The target was a host attachment protein from Paracoccaceae, or possibly a single domain of it. The site brought together its two ends, along with a nearby loop and some strand residues, and offered mostly nonpolar side chains with a few charges among them.

The target sequence: MALLAKGIWIIAAGGERALFLENIGTPDKPKLSLHERAESDGTDMELADRPGRMQDTGKQQLSAMEMTDHDQLARDRFAAQVAAKINKLVTKKGIGRLIVVAPPHTLSVLRSEISDAARKTIMAEIDKDLTHHPLEKIGALVAADIDPL

The starting design, a 92-residue minibinder: SEEEKERKYYLKAFKIYEPKMKKLLKKFRKGKGSEKEYKLLKKLKLQLNAIYVDLRAFPNPKDDIDEETMKKIQKLLKQYAKEAKAYEKANQ

Predicted starting complex, target first:
């Protein structure tokens, strides 16, 4: 009997994708409406735009290490972009109730980057990447996670 | 109407959640709540808050049951705030 309040927003984020969703259905039968999809894009191009001879000798080992660091940096930059969008939603649209759904590292960055005003609107945090599920399944998975029964 | 069905569902949900919330709040008041029970208490708080907000949004309720329910929820949420603050301080 979990209730997902009508008009509550769900921000589902992964390392490279975020969905800004609103429950336009009833609390017992949620129906998520997609307001915006954000995706990581040109920030990954910084790896490709690095000057120098990335294809020289020994480069494959260094490139693997550099790609690990760049992958994390790209995820951090994307999470910061998602945080900025959340801050705008709270201040510009007056959204008062949010649930944030993201893997642990993304959540950590979101916590550090969201404003105090946005932080006060967060009703729950779920440490899962749900961005690859259909909207109906996202609604069901969130409702199951917040179910006290 | 859809609004009346929704209201009845909220009132039914409150009847299930209220005794669970009261029991947990009593445990935390005595200092005997576990971390698992604290996670459950937070989920109950989220559900009660959702019921309160949505009951308040219904215009012109037909009887006193909505107002009584909202008052009970407010009292529980006030007790939650006190016990949650104490638990978090003790377990930081």
């Amino acid at each position: 009997m979990a209730l997902l309040a009508k008009g509550i927003w769900i921000i589902a984020a992964g390392g490279e994708r975020a969905l800004f969703l609103e429950n336009i259905g009833t609390p017992d039968k949620p129906k998520l409406s997609l307001h915006e999809r954000a995706e990581s894009d040109g920030t990954d191009m910084e790896l490709a735009d690095r000057p120098g001879r990335m294809q020289d000798t020994g480069k494959q080992q260094l490139s693997a290490m550099e790609m690990t660091d760049h992958d994390q940096l790209a995820r951090d930059r994307f999470a910061a972009q998602v945080a900025a969008k959340i801050n705008k939603l709270v201040t510009k649209k007056g959204i008062g109730r949010l649930i944030v759904v993201a893997p642990p590292h993304t959540l950590s960055v979101l916590r550090s980057e969201i404003s105090d005003a946005a932080r006060k609107t967060i009703m729950a945090e779920i440490d899962k990447d749900l961005t690859h599920h259909p909207l109906e399944k996202i609604g069901a998975l969130v409702a199951a996670d917040i179910d006290p029964l | 109407s859809e609004e009346e069905k929704e209201r009845k569902y909220y009132l039914k949900a409150f009847k299930i959640y209220e005794p669970k919330m009261k029991k947990l709040l009593k445990k935390f008041r005595k200092g005997k709540g576990s971390e698992k029970e604290y996670k459950l208490l937070k989920k109950l708080k989220l559900q009660l808050n959702a019921i309160y907000v949505d009951l308040r949004a219904f215009p012109n309720p037909k009887d006193d049951i909505d107002e009584e329910t909202m008052k009970k929820i407010q009292k529980l949420l006030k007790q939650y705030a006190k016990e949650a603050k104490a638990y978090e301080k003790a377990n930081q």

The binder met the site with two helices. Helix 1 lay against target M1, L3, P27, D28 and L149, while helix 2 reached target A2, L3, R97, M123, D145, I146 and P148. Every structure and binding effect here was computed, with a model judging the interface, and none was measured. Substitutions were always in the binder, and each design was compared with the best so far, the working design.

## Design 1: positions 6 and 54

We begin with E to K at position 6 and D to P at position 54. E6 had grazed target T26, and D54 had brushed target A5, K6, P27 and R97. The pair came out behind in the prediction, with no reliable placement on the target. Proline may have disturbed helix 2, though the charge reversal could also have mattered.

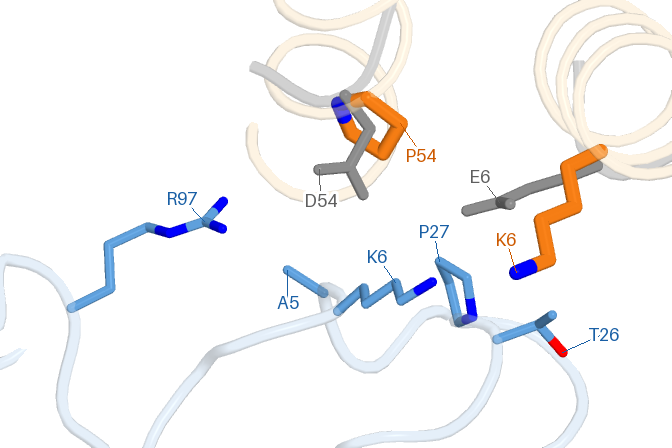
E to K at 6 and D to P at 54, overlaid on the earlier pose near target T26, P27 and R97, with old side chains gray, new ones orange and target residues blue. The close-ups each come from a single predicted structure, whose polar contacts are dashed; a bond that most other predictions lack is treated as absent in the text.

## Design 2: positions 47 and 53

Next came Q to Y at position 47 and V to E at position 53. Q47 had touched target A2, L3 and P148 and hydrogen-bonded to the L3 backbone, while V53 had rested against target R97. Computed binding went down, and the pose was uncertain. Tyrosine may have been too bulky for the glutamine's place, but its effect was not isolated.

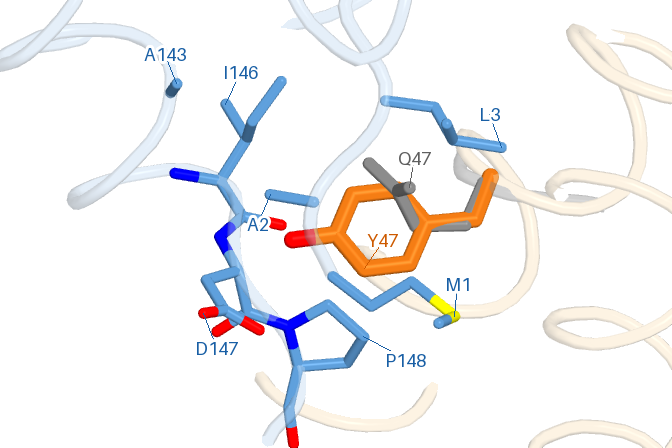
Q to Y at 47, overlaid on the earlier pose beside target A2, L3 and P148.

## Design 3: position 53

This design changed only the valine against target R97, with V to M at position 53. The prediction stayed about level, and the working design was kept. Methionine merely grazed R97, which suggested that close contact there contributed little.

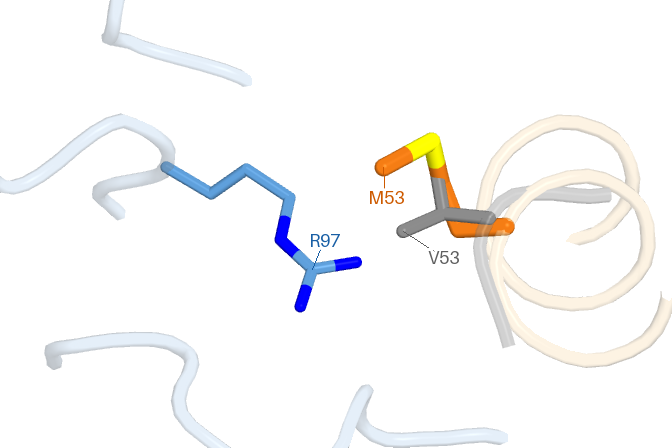
V to M at 53, with target R97.

## Design 4: position 47

Here the substitution was Q to R at position 47, replacing the hydrogen-bond partner of the target L3 backbone. It was inferior by the score, and the model could not place it with confidence. Glutamine's compact, neutral amide probably fitted between target L3 and P148 in a way that a longer, charged group could not.

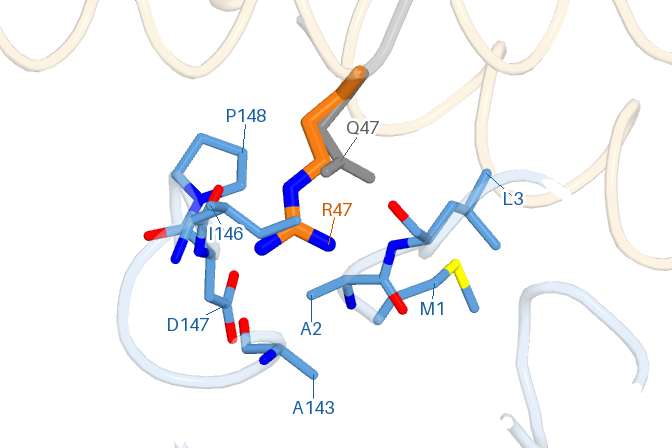
Q to R at 47, overlaid on the earlier pose among target A2, L3 and P148.

## Design 5: positions 17 and 49

Y to H at position 17 was paired with N to A at position 49. Y17 had hydrogen-bonded to the target M1 backbone and lain against P148 and L149; N49 had touched target M123. The design was predicted to bind worse and had no dependable pose. A smaller, more polar ring may have covered that greasy patch poorly, although alanine also shortened the reach toward M123.

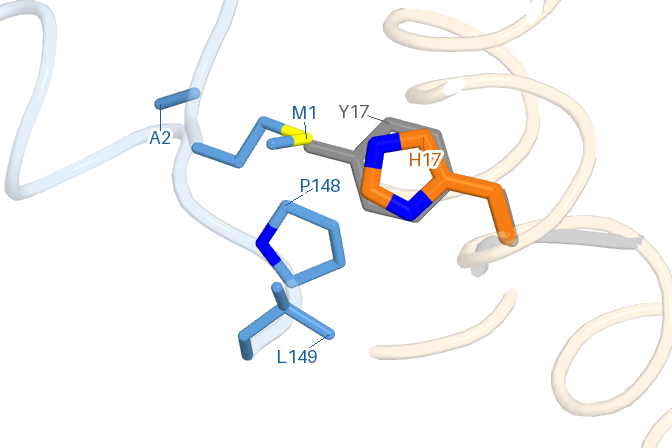
Y to H at 17, overlaid on the earlier pose near target M1, P148 and L149.

## Design 6: positions 40, 51 and 54

These substitutions came together: L to I at position 40, I to E at position 51 and D to Q at position 54. L40 had met target P148, I51 had met target L3, and D54 had sat loosely near target R97. The combination fell behind in the prediction, its placement unresolved. A carboxylate beside nonpolar L3 was a plausible cause, though an unproven one.

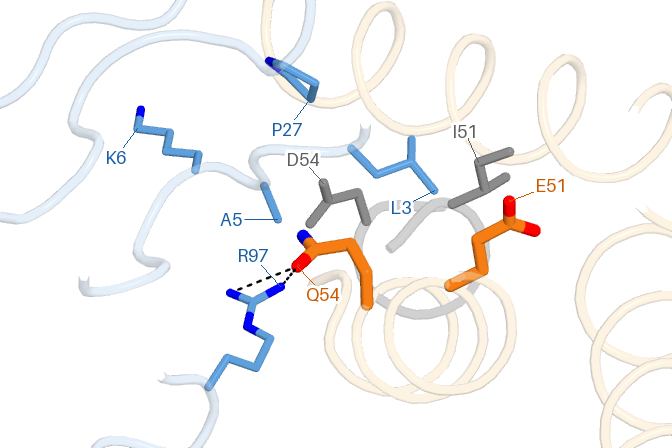
I to E at 51 and D to Q at 54, with target L3, A5 and R97.

## Design 7: positions 9 and 43

Now consider Y to K at position 9 with K to N at position 43. Y9 had covered target M1, L3 and D28. K43 had touched target I146 and P148 and hydrogen-bonded to the D145 backbone. Computed binding dropped, and no trustworthy complex emerged. Both substitutions reduced the nonpolar surface on offer, which may have been the cost.

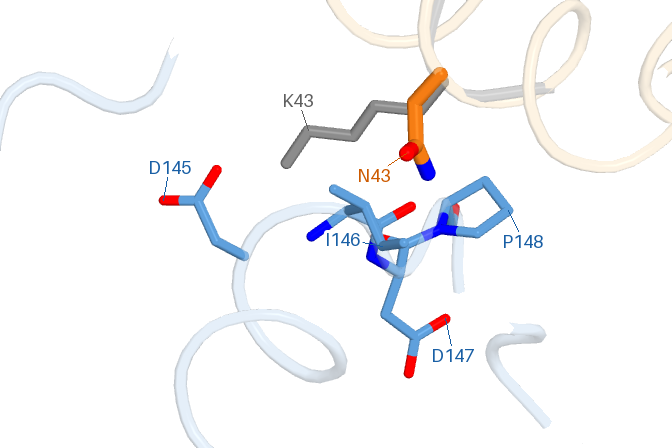
K to N at 43, overlaid on the earlier pose by target D145, I146 and P148.

## Design 8: position 44

L to N at position 44 replaced a leucine that had leaned on target P148. By the score, this was inferior to the working design, and its pose was doubtful. A proline ring presents a hydrocarbon face, which a polar amide probably matched less well than leucine.

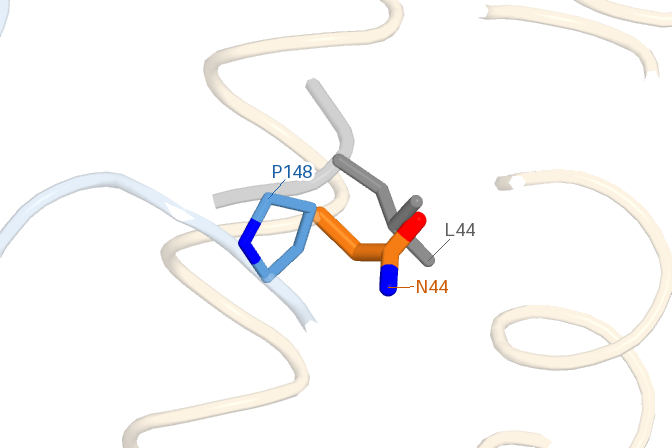
L to N at 44, with target P148.

## Design 9: position 10

On helix 1, Y to K at position 10 replaced a ring lying against target L3 and P27. The lysine version came out behind in the prediction, without a settled position on the target. A flexible, charged chain was likely a poor stand-in for a broad ring over these nonpolar residues.

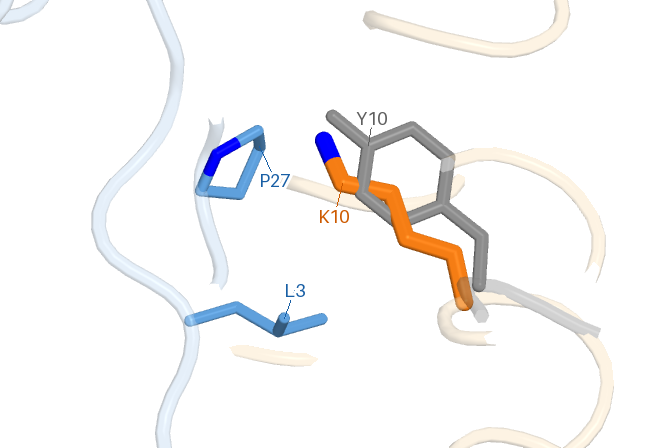
Y to K at 10, overlaid on the earlier pose next to target L3 and P27.

## Design 10: positions 6 and 44

E to L at position 6 came with L to E at position 44. E6 had only skimmed target T26, whereas L44 had contacted target P148. Predicted binding was worse, and the model found no convincing arrangement. Since a polar residue at 44 had already lowered the score alone, the new glutamate was the likelier cause.

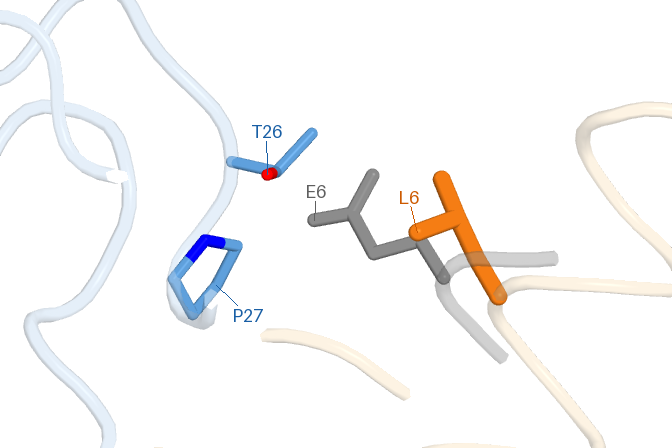
E to L at 6, overlaid on the earlier pose near target T26 and P27.

## Design 11: positions 13, 17 and 45

This design combined A to D at position 13, Y to N at position 17 and K to S at position 45. A13 had touched target M1, Y17 had spanned target M1, P148 and L149, and K45 had brushed target M123. Computed binding declined, with the pose in doubt. Adding a charge and removing a ring beside M1 may both have hurt.

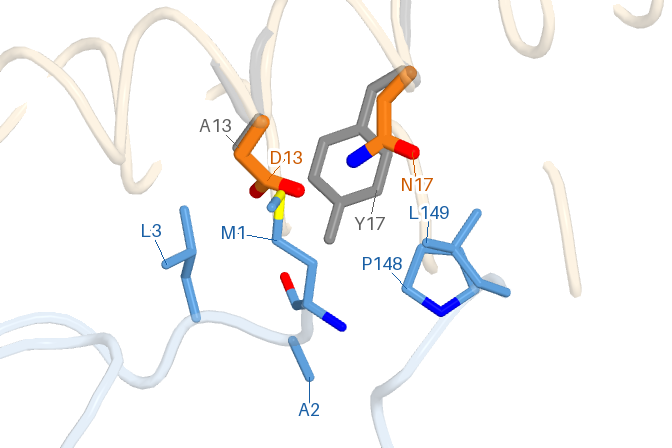
A to D at 13 and Y to N at 17, overlaid on the earlier pose around target M1, P148 and L149.

## Design 12: positions 12 and 43

Then came K to W at position 12 and K to I at position 43. K12 had lain against target M1, and K43 against target I146 and P148, with its hydrogen bond to D145. The result was inferior by the score and could not be placed reliably. The contacts did not explain why, though tryptophan is bulky and isoleucine, branched near the backbone, can fit awkwardly in a helix.

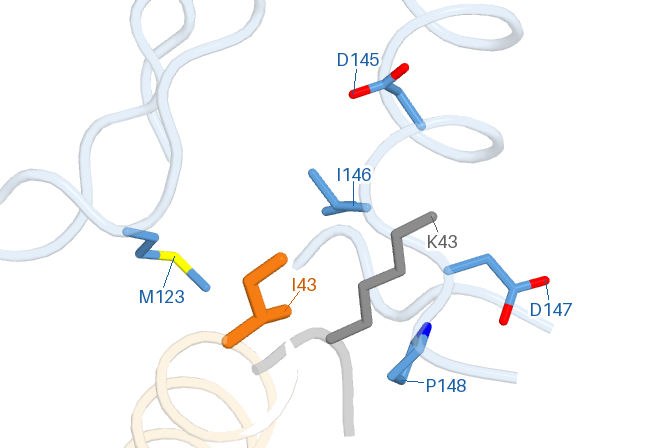
K to I at 43, with target D145, I146 and P148.

## Design 13: positions 6, 17 and 50

Here we had E to L at position 6, Y to F at position 17 and A to I at position 50. E6 had grazed target T26, and A50 had grazed target A5 and R97. Y17 had hydrogen-bonded to the target M1 backbone and touched P148 and L149.

This combination came out far ahead in the prediction and became the working design. L6 settled against target P27, and I50 against target L3 and A5. F17 lacked the hydrogen bond but covered target M1, P148 and L149. Elsewhere, binder K12 lost its contact with M1, and V53 eased away from R97. Fuller nonpolar coverage probably drove the gain, though no single substitution could be credited. The return of L6 added to the suspicion of E44 in design 10.

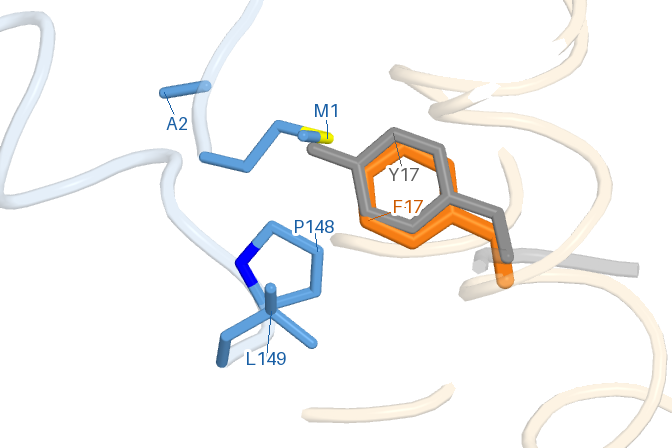
Y to F at 17, with target M1, P148 and L149.

## Design 14: positions 20 and 43

On that background, K to R at position 20 joined K to L at position 43. K20 had touched target L149, while K43 had touched target P148 and hydrogen-bonded to the D145 backbone.

Computed binding went up, and both substitutions entered the working design. R20 stayed against L149, and L43 gave up the hydrogen bond while contacting target I146 and P148. Binder A13 and F17 reached target L3, Q47 gained a hydrogen bond to the I146 backbone, and I50 slipped off A5. Leucine plausibly suited this nonpolar patch, but R20 may have contributed. The earlier isoleucine at 43 had a different partner substitution and background, so the two were not directly comparable.

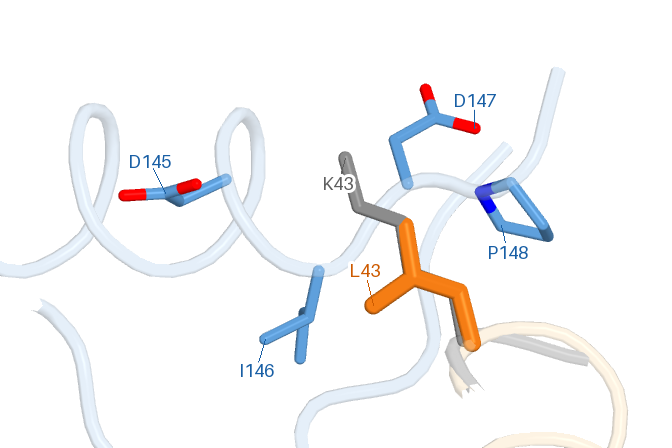
K to L at 43, with target D145, I146 and P148.

## Design 15: position 9

Y to L at position 9 replaced the ring over target M1, L3 and D28. The design was predicted to bind better and took over as the working design. L9 kept L3 and D28 and traded M1 for P27. Binder I50 regained target A5, while the new contacts of A13, F17 and Q47 from design 14 disappeared. A compact nonpolar side chain seemed to fit better between L3 and P27.

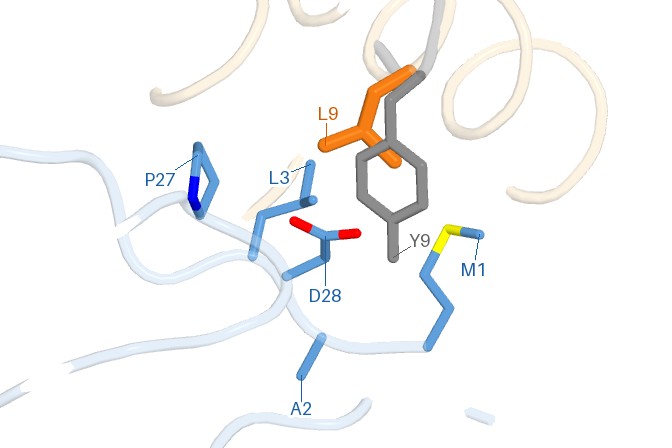
Y to L at 9, with target M1, L3, P27 and D28.

## Design 16: positions 6, 53 and 54

This design made L to V at position 6, V to Q at position 53 and D to L at position 54. L6 had rested on target P27, V53 had skimmed target R97, and D54 by now formed a salt bridge with R97. It came out far behind in the prediction, with no credible pose, and was set aside. Leucine could not keep the salt bridge and valine had less reach toward P27; either might have been responsible.

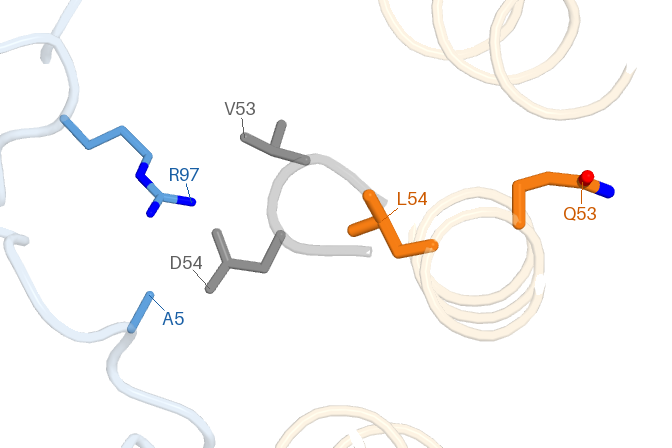
V to Q at 53 and D to L at 54, overlaid on the earlier pose near target A5 and R97.

## What the predictions favored

The best overall was design 15, which carried L6, L9, F17, R20, L43 and I50. It was far superior to the start by the score, and its modelled interface was confident.

Its sequence: SEEEKLRKLYLKAFKIFEPRMKKLLKKFRKGKGSEKEYKLLKLLKLQLNIIYVDLRAFPNPKDDIDEETMKKIQKLLKQYAKEAKAYEKANQ

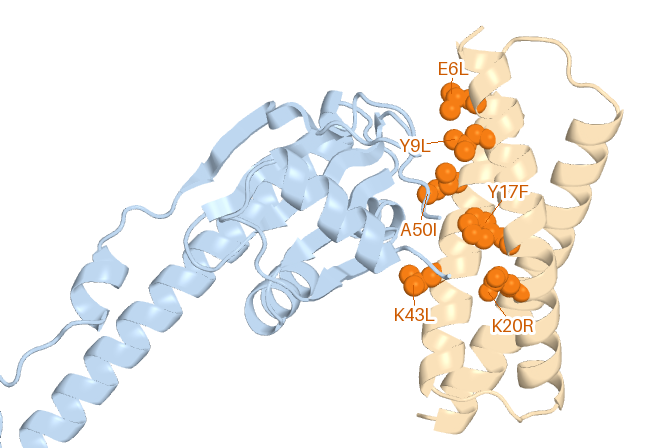
The whole final complex, with the target pale blue, the binder pale orange and side chains that differ from the start as orange spheres.

The predictions favored a largely nonpolar face across both helices. On helix 1, that meant leucines at 6 and 9 and a tyrosine at 10 around target L3 and P27, with I16 and an aromatic ring at 17 over target M1 and L149, and R20 alongside. On helix 2, it meant leucines at 40, 43, 44 and 46 along target M123, I146 and P148, and isoleucines at 50 and 51 against target L3, with I50 also reaching A5 and I8.

The favored polar residues had specific partners: Q47 hydrogen-bonded to the target L3 backbone, and D54 paired with target R97. Position 53 tolerated methionine as well as valine.

The clearest things to avoid, each tested alone, were lysine at 10, asparagine at 44 and arginine at 47. Evidence from combined substitutions also argued, less firmly, against polar or charged replacements at 9, 13, 17 and 51, and against giving up the aspartate at 54.